Scientist: The target is a plant protein containing a glycosyl transferase family 28 C-terminal domain: MEDGENDGKRLVFVTVGTTSFDALVKAVVSENVKEELHKRGYTHLLIQMGRGIYSPPKCDGADGSLAVDYFTFSSSIADYIRSASLVISHAGSGSIFETLKLGKPLIVVVNEDLMDNHQCELAEELEERKHLYCARPHTLHQTLTKMELESLVRYTPGDGTPVARIIDRFLGFPDD

The starting binder is a nanobody, numbered sequentially along its chain: EVQLVESGGGLVQAGGSLRLSCVASGINVSTRIMAWYRQPPGNERDWVATIFLTYTMYADSVKGRFTVSRDNAKNTLYLQMNSLEPEDTATYYCWDVTDKIWGQGTLVTVSS

Folding the sequences together gives this model.
């Protein structure tokens, strides 16, 4: 049974987890990114900005444009991911794996100001295997214009594939 | 000064319906991300529903039975609960996601 209350409404959920990543927040609300999201049929953009200090402009979408809102923290992040049609996430391993487990299209945006190579390595490995797209704040628009979300390969956790074993190693989970 | 006051809780038989209200002051519910949570006896608070402008989101356990809405003229958030089951027994809280402000809660008891 379909949820008719959101019929025709498509959500983009943006998350930086509990971190500060104002460059991502600024990138997703830039005019060219919002225009591309709208052109692709998305109607709502909801942003978890974590500890960021940049407050994006809100938009109620009454004129038919992309509706935009934001919040800092919530215990229900996994449920927002479940509701989304597209997820744009910082390179946090928890957000990445929750999104992939739920089978949601994913763009990971790398924070150029961080020296945490492990998260960048994970995102790049998953992109090489076609599970997600990886971008930077300044290349996000280009990624959106060129992406083919229907060509992404579904991640299947726990099936013993090489990808699942790589992911389990990064998280410290046993193979079995 | 932000305040959220829930009401409408009570005792209801399984299969019944109940509508909860959350009257806000100090904020405008139309401009906020608003949510309902519930705390079953002896358990943690669980997410129930969120409303973001015209977009609504629901926990799987309540989808199809509960509806979140708001009346901007009355500055009030609603939770319509249908086909209630004993496991829906909980204290229900209204929450302003943006400012992280809780209401005091209203108790719903569903009897078989």
């Amino acid at each position: 049974m379909e949820d008719g209350e959101n019929d025709g409404k498509r959500l983009v959920f943006v998350t930086v987890g509990t971190t500060s990543f104002d460059a991502l927040v600024k990138a997703v609300v830039s005019e060219n990114v919002k225009e591309e999201l709208h052109k692709r049929g998305y109607t709502h953009l909801l942003i978890q900005m974590g500890r960021g200090i940049y407050s994006p402009p809100k938009c109620d979408g009454a004129d038919g444009s992309l509706a935009v809102d934001y919040f800092t923290f919530s215990s229900s992040i996994a449920d927002y991911i479940r509701s989304a049609s597209l997820v744009i996430s910082h390179a946090g391993s928890g957000s990445i794996f929750e999104t992939l487990k739920l089978g949601k299209p994913l763009i990971v945006v790398v924070n150029e100001d961080l020296m945490d190579n492990h998260q960048c390595e994970l995102a790049e490995e998953l992109e090489e295997r076609k599970h997600l797209y990886c971008a930077r704040p300044h290349t996000l628009h280009q990624t959106l214009t060129k992406m083919e979300l229907e060509s992404l390969v579904r991640y299947t956790p726990g099936d013993g594939t090489p990808v699942a074993r790589i992911i389990d190693r990064f998280l410290g989970f046993p193979d079995d | 000064e932000v305040q959220l006051v829930e009401s409408g809780g009570g005792l209801v038989q399984a299969g019944g319906s109940l509508r909860l209200s959350c009257v806000a002051s100090g904020i405008n519910v139309s401009t906020r991300i608003m949510a309902w949570y519930r705390q079953p006896p002896g358990n943690e608070r669980d997410w129930v529903a969120t409303i973001f402008l015209t977009y609504t989101m629901y926990a799987d356990s309540v989808k199809g039975r509960f509806t979140v809405s708001r009346d901007n003229a009355k500055n009030t958030l609603y939770l319509q609960m249908n086909s209630l089951e004993p496991e829906d027994t909980a204290t229900y809280y209204c929450w302003d996601v943006t400012d992280k402000i809780w209401g005091q809660g209203t108790l719903v008891t569903v009897s078989s």

How does it sit?

Colleague: The structures and binding outcomes here are all computed, not measured. The binder's CDR2 lies against the target's strands around L11, H44 and L46. Its framework residue W47 rests on target S76, D79 and Y80, while I33 in CDR1 and V97 in CDR3 meet target F71.

Scientist: The first round is Y55A, in CDR2. The tyrosine packs against target N6, K9, L11 and H44 and hydrogen-bonds to the backbone of S83. What happens?

Colleague: It is predicted to bind far worse, and no reliable pose emerges. A methyl group probably cannot fill the space the ring occupied.

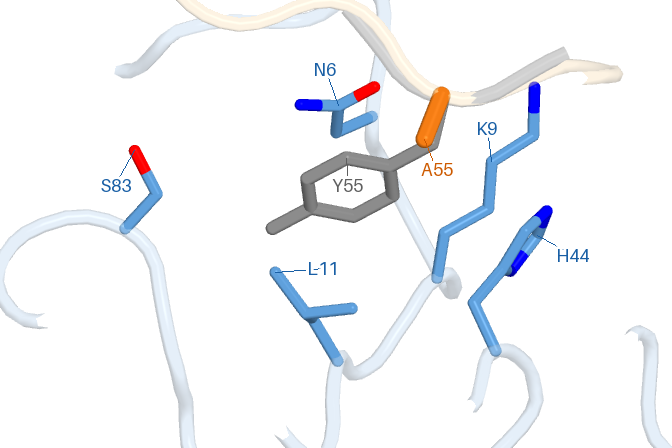
Y55A overlaid on the earlier pose near target N6, K9, L11, H44 and S83, with the old side chain gray, the new one orange and target residues blue. Only one of the repeated predictions is pictured each time, with dashes for its possible hydrogen bonds; a bond that most other predictions lack is treated as absent in the text.

Scientist: What about Y55N/T98W? That replaces the same tyrosine and a CDR3 threonine with no stable target contact.

Colleague: Predicted affinity decreases sharply, again without a dependable pose. Losing the ring could explain it, but the tryptophan may contribute.

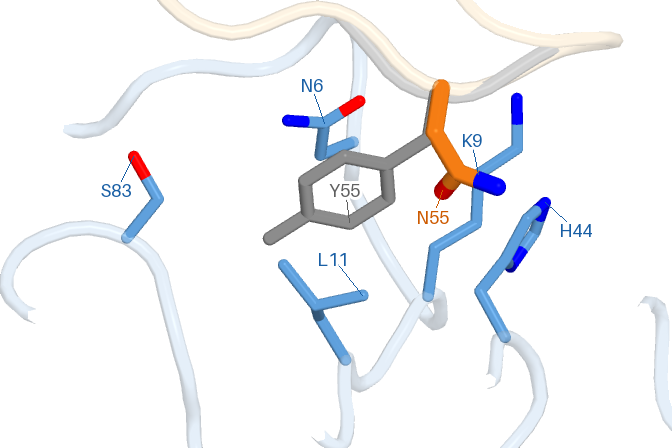
Y55N overlaid on the earlier pose, beside target N6, K9, L11, H44 and S83.

Scientist: Next is T50Q in CDR2, where the threonine packs on and hydrogen-bonds to target Y80.

Colleague: That is expected to hurt badly. The binder's placement becomes uncertain, perhaps because glutamine is too long for the space beside Y80.

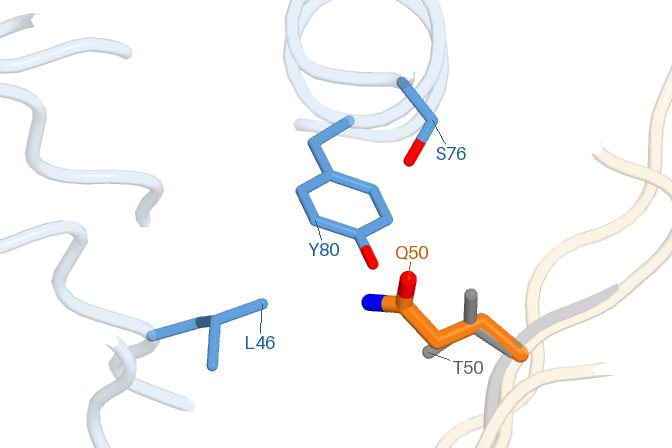
T50Q overlaid on the earlier pose, near target L46, S76 and Y80.

Scientist: The binder's Y58, also in CDR2, makes no lasting contact. How does Y58P fare?

Colleague: Predicted binding is reduced, and the pose is uncertain. Lost contacts don't explain it, though proline may distort the backbone. The starting design remains the running best.

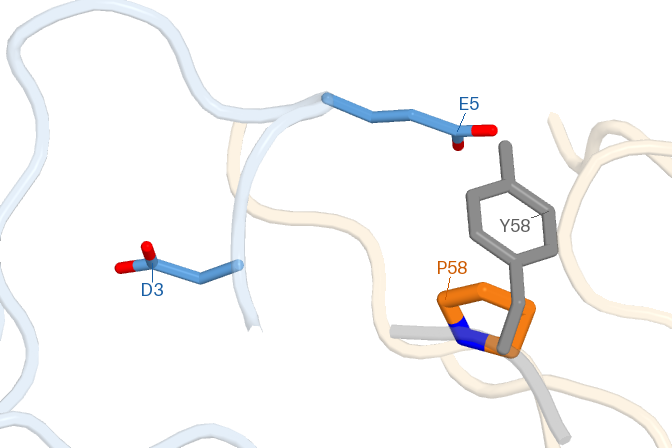
Y58P with target D3 and E5.

Scientist: And Y58L, replacing that same tyrosine?

Colleague: Predicted binding is essentially unchanged, so it isn't kept. Leucine only grazes target E5, suggesting this position doesn't need a ring.

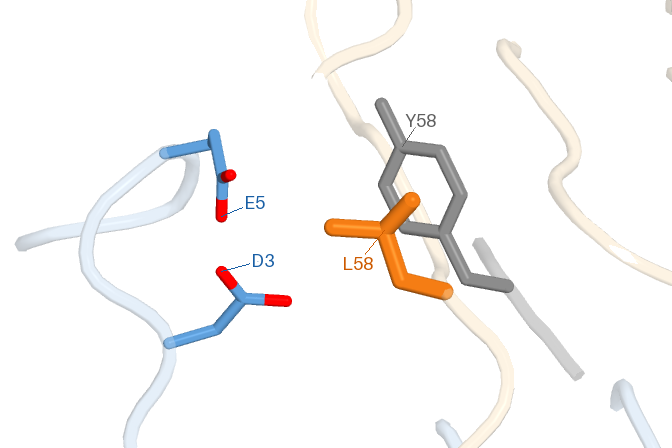
Y58L with target D3 and E5.

Scientist: Now Y55F/Y58K. It removes the hydroxyl from the ring that bonds to target S83 and puts a charge at the uninvolved position 58.

Colleague: The pair is predicted to bind better and becomes the running best. F55 keeps the packing on target N6, K9, L11 and H44 without the S83 bond. The binder's K58 forms salt bridges with target D3 and E5, while its T50 stops packing on Y80. Lysine suits that acidic loop, but this round cannot credit either mutation alone.

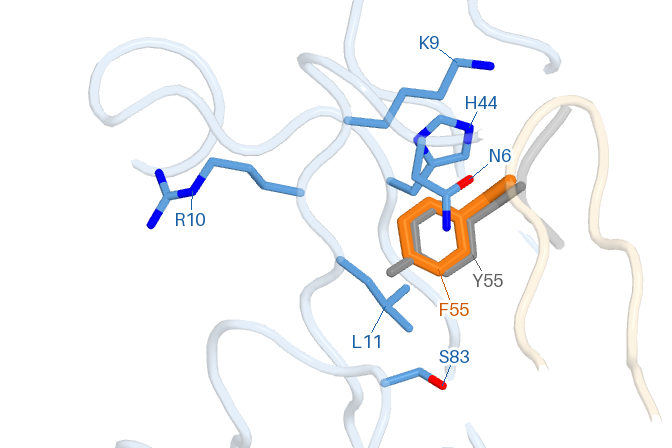
Y55F among target N6, K9, R10, L11, H44 and S83.

Scientist: On that background, what does F52L do? This CDR2 phenylalanine lies against target L11, H44, L45, L46 and D69.

Colleague: Predicted affinity decreases. Leucine still touches H44, L46 and D69 but loses L11 and L45, so it seems too small to cover this largely nonpolar patch.

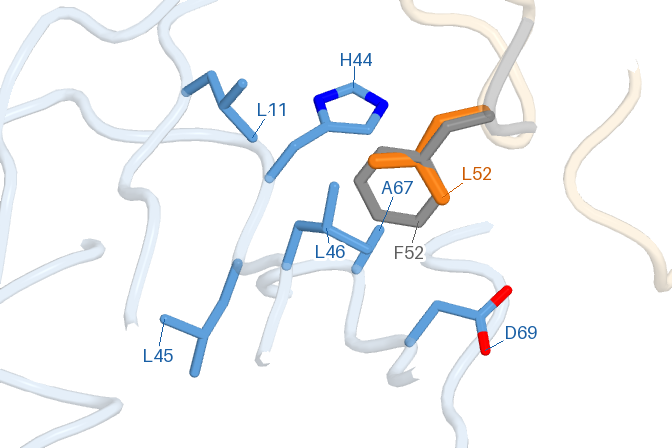
F52L against target L11, H44, L45, L46, A67 and D69.

Scientist: Then comes F55H/V97Q. The phenylalanine contacts target N6, K9, L11 and H44, and the CDR3 valine contacts F71.

Colleague: This is predicted to bind much worse, with no trustworthy pose. Both mutations put polar groups where nonpolar ones packed, and either could be responsible.

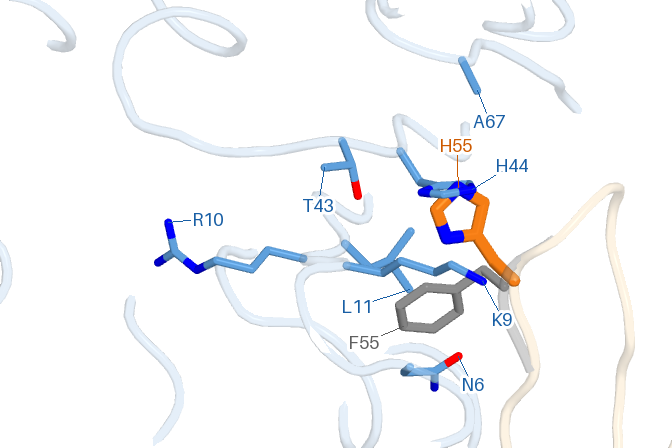
F55H overlaid on the earlier pose, near target N6, K9, L11 and H44.

Scientist: How about F52Y/M57V, both in CDR2? F52 covers the patch around target L46, and M57 packs on target Y80 and S83.

Colleague: Predicted binding is greatly reduced, and no convincing pose appears. The added hydroxyl may not fit, or valine may fall short of the methionine's contacts.

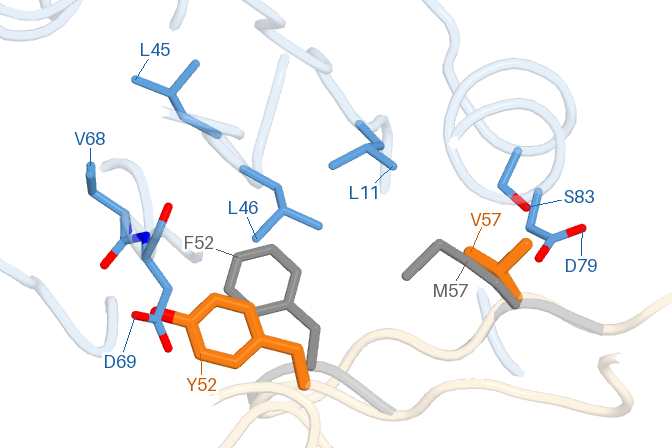
F52Y/M57V overlaid on the earlier pose, near target L11, L46, D69, D79 and S83.

Scientist: And F52H alone, putting a different ring on that patch?

Colleague: It is expected to hurt severely, leaving the pose unresolved. Histidine is smaller and more polar, probably a poor partner for the target's leucines.

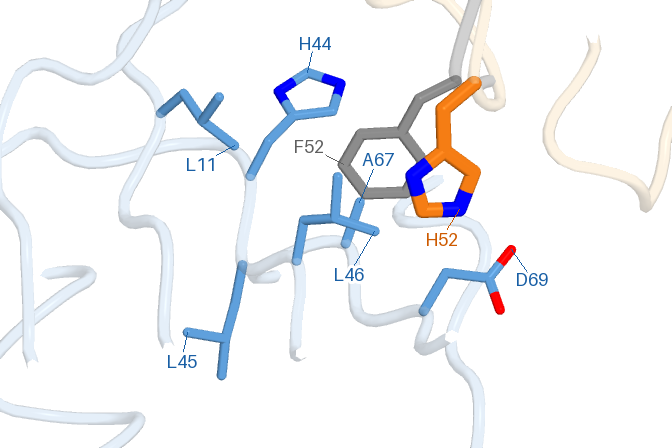
F52H overlaid on the earlier pose, near target L11, H44, L45, L46 and D69.

Scientist: F52Y/M57F changes the ring on that patch and the methionine against target Y80 and S83. What then?

Colleague: Predicted affinity falls steeply, with no reliable placement. Both tyrosine pairs fare badly, which casts suspicion on its hydroxyl, but both also lose M57. None of these replacements for F52 is kept.

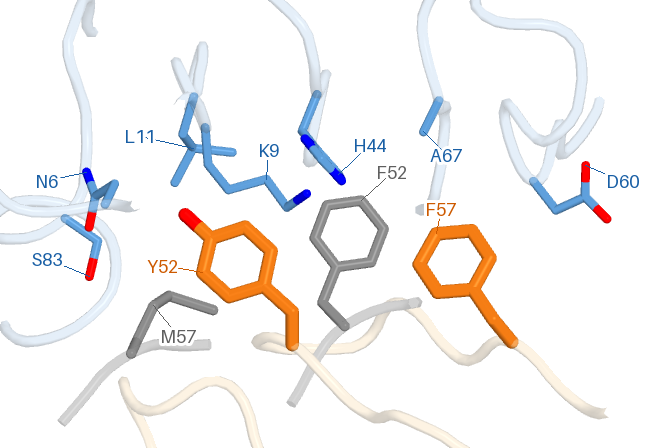
F52Y/M57F with target K9, L11, H44, A67 and S83.

Scientist: Next door in CDR2, L53 packs against target D60 and A67. What does L53S do?

Colleague: Predicted binding is improved, giving a new running best. Serine hydrogen-bonds to the backbone of D60. The binder's F52 gains contact with A67, and its T50 packs on and bonds to Y80. A small polar residue may let the loop settle closer.

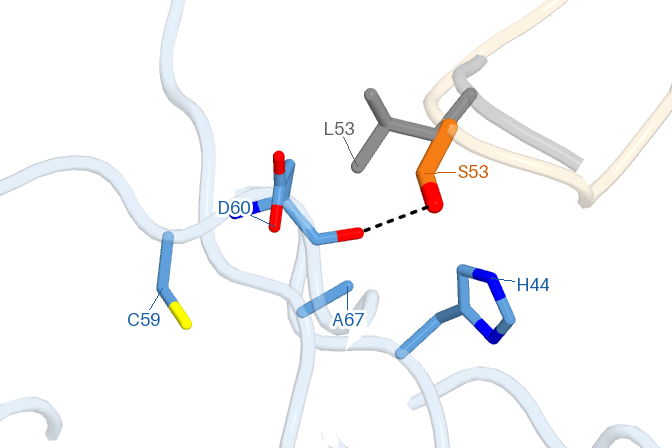
L53S near target H44, C59, D60 and A67.

Scientist: K58Y restores the binder's original tyrosine, replacing the lysine paired with target D3 and E5. How does it compare?

Colleague: Predicted binding is about the same, so lysine stays. Tyrosine packs on and hydrogen-bonds to E5. The binder's T56 gains a bond to N6, while its T67 loses one to E5. The salt bridges appear replaceable, hinting that Y55F mattered in the earlier pair.

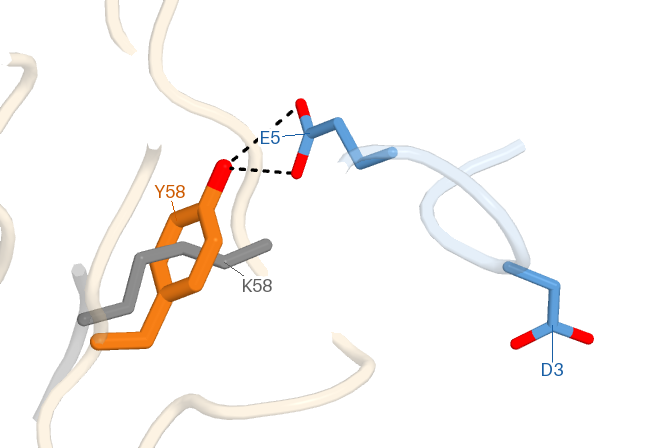
K58Y with target D3 and E5.

Scientist: In CDR3, T98 only brushes the target's own K58. What about T98N?

Colleague: Predicted affinity increases, and this becomes the running best. Asparagine hydrogen-bonds to target D69 and the backbone of Y70. Those bonds seem to outweigh losing the binder's I33 contact with F71 and its K100 bond to T72.

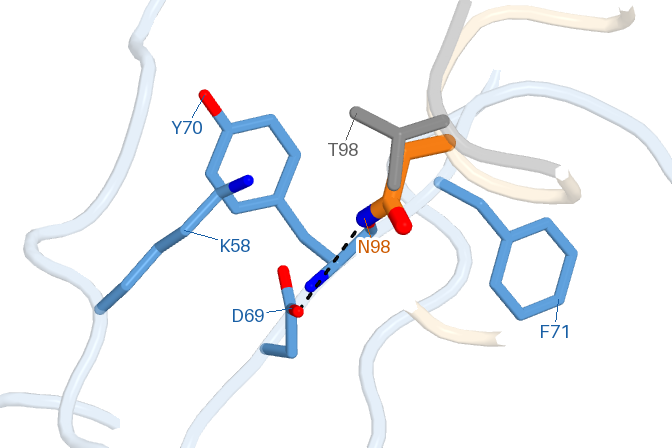
T98N near target K58, D69, Y70 and F71.

Scientist: Back in CDR2, T56 hydrogen-bonds to target E5 and N6, and its backbone also bonds to N6. What does T56L do?

Colleague: It is predicted to bind better and is carried forward. Leucine keeps the backbone bond and packs on E5, plausibly against the glutamate's nonpolar stem. In the framework, G64 gains a backbone bond to target D3, while Y37 loses its bond to S75. The threonine's hydroxyl appears dispensable.

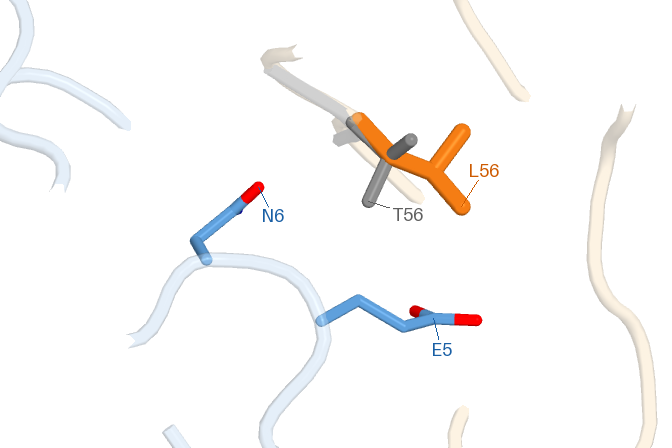
T56L beside target E5 and N6.

Scientist: Now N98H, replacing the asparagine that bonds to target D69 and the Y70 backbone?

Colleague: That is expected to hurt. Histidine packs on Y70 but makes neither hydrogen bond, probably because its ring presents polar atoms in different places.

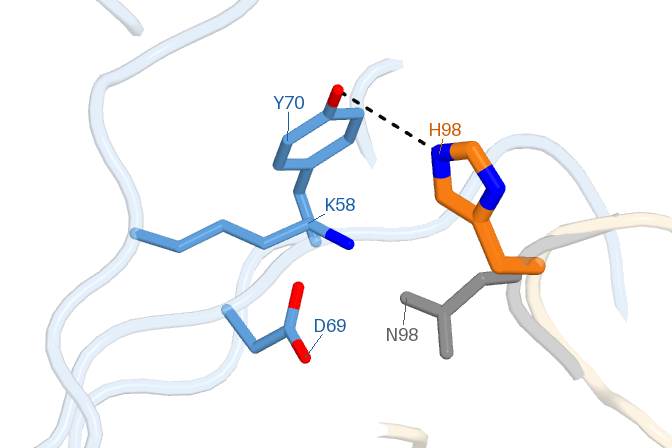
N98H near target K58, D69 and Y70.

Scientist: And N98T, swapping that same asparagine for the original threonine?

Colleague: Predicted binding is reduced. Threonine holds no stable contact, although the binder's Y37 and K100 regain bonds to target S75 and T72. That supports the value of the asparagine's bonds.

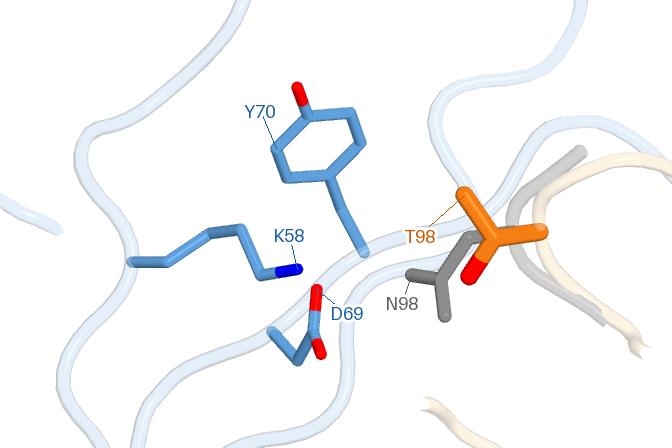
N98T near target K58, D69 and Y70.

Scientist: Which design is best overall?

Colleague: The one carrying L53S/Y55F/T56L/Y58K/T98N. It is predicted to bind far better than the start, with a confidently modelled interface.

Its sequence is: EVQLVESGGGLVQAGGSLRLSCVASGINVSTRIMAWYRQPPGNERDWVATIFSTFLMKADSVKGRFTVSRDNAKNTLYLQMNSLEPEDTATYYCWDVNDKIWGQGTLVTVSS

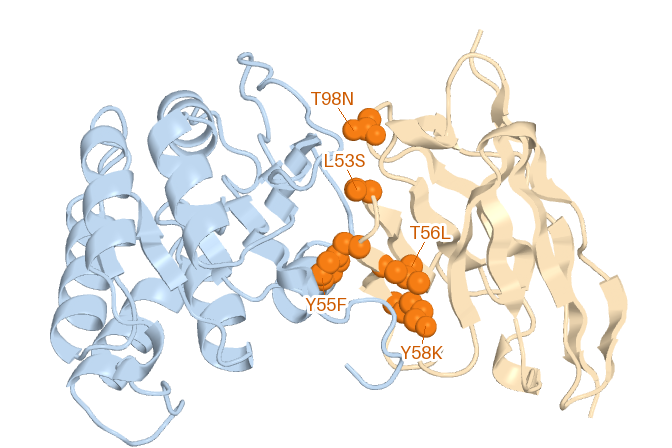
The final complex, with the target pale blue, the binder pale orange and side chains that differ from the start as orange spheres.

Scientist: So what does this target want from a binder?

Colleague: The predictions favor phenylalanines at binder positions 52 and 55, covering the target's strands around L11, H44 and L46, with T50 against target Y80. Around that core, they favor serine at 53 to bond with the D60 backbone, leucine at 56 against E5, and asparagine at 98 to reach D69 and Y70. Position 58 is more forgiving, taking lysine or tyrosine beside the acidic loop. M57 and V97 also pack on the target, but were changed only in pairs, so their requirements remain uncertain.

The predictions argue against smaller or more polar residues at 52, removing the ring at 55, glutamine at 50, proline at 58, and histidine or threonine at 98.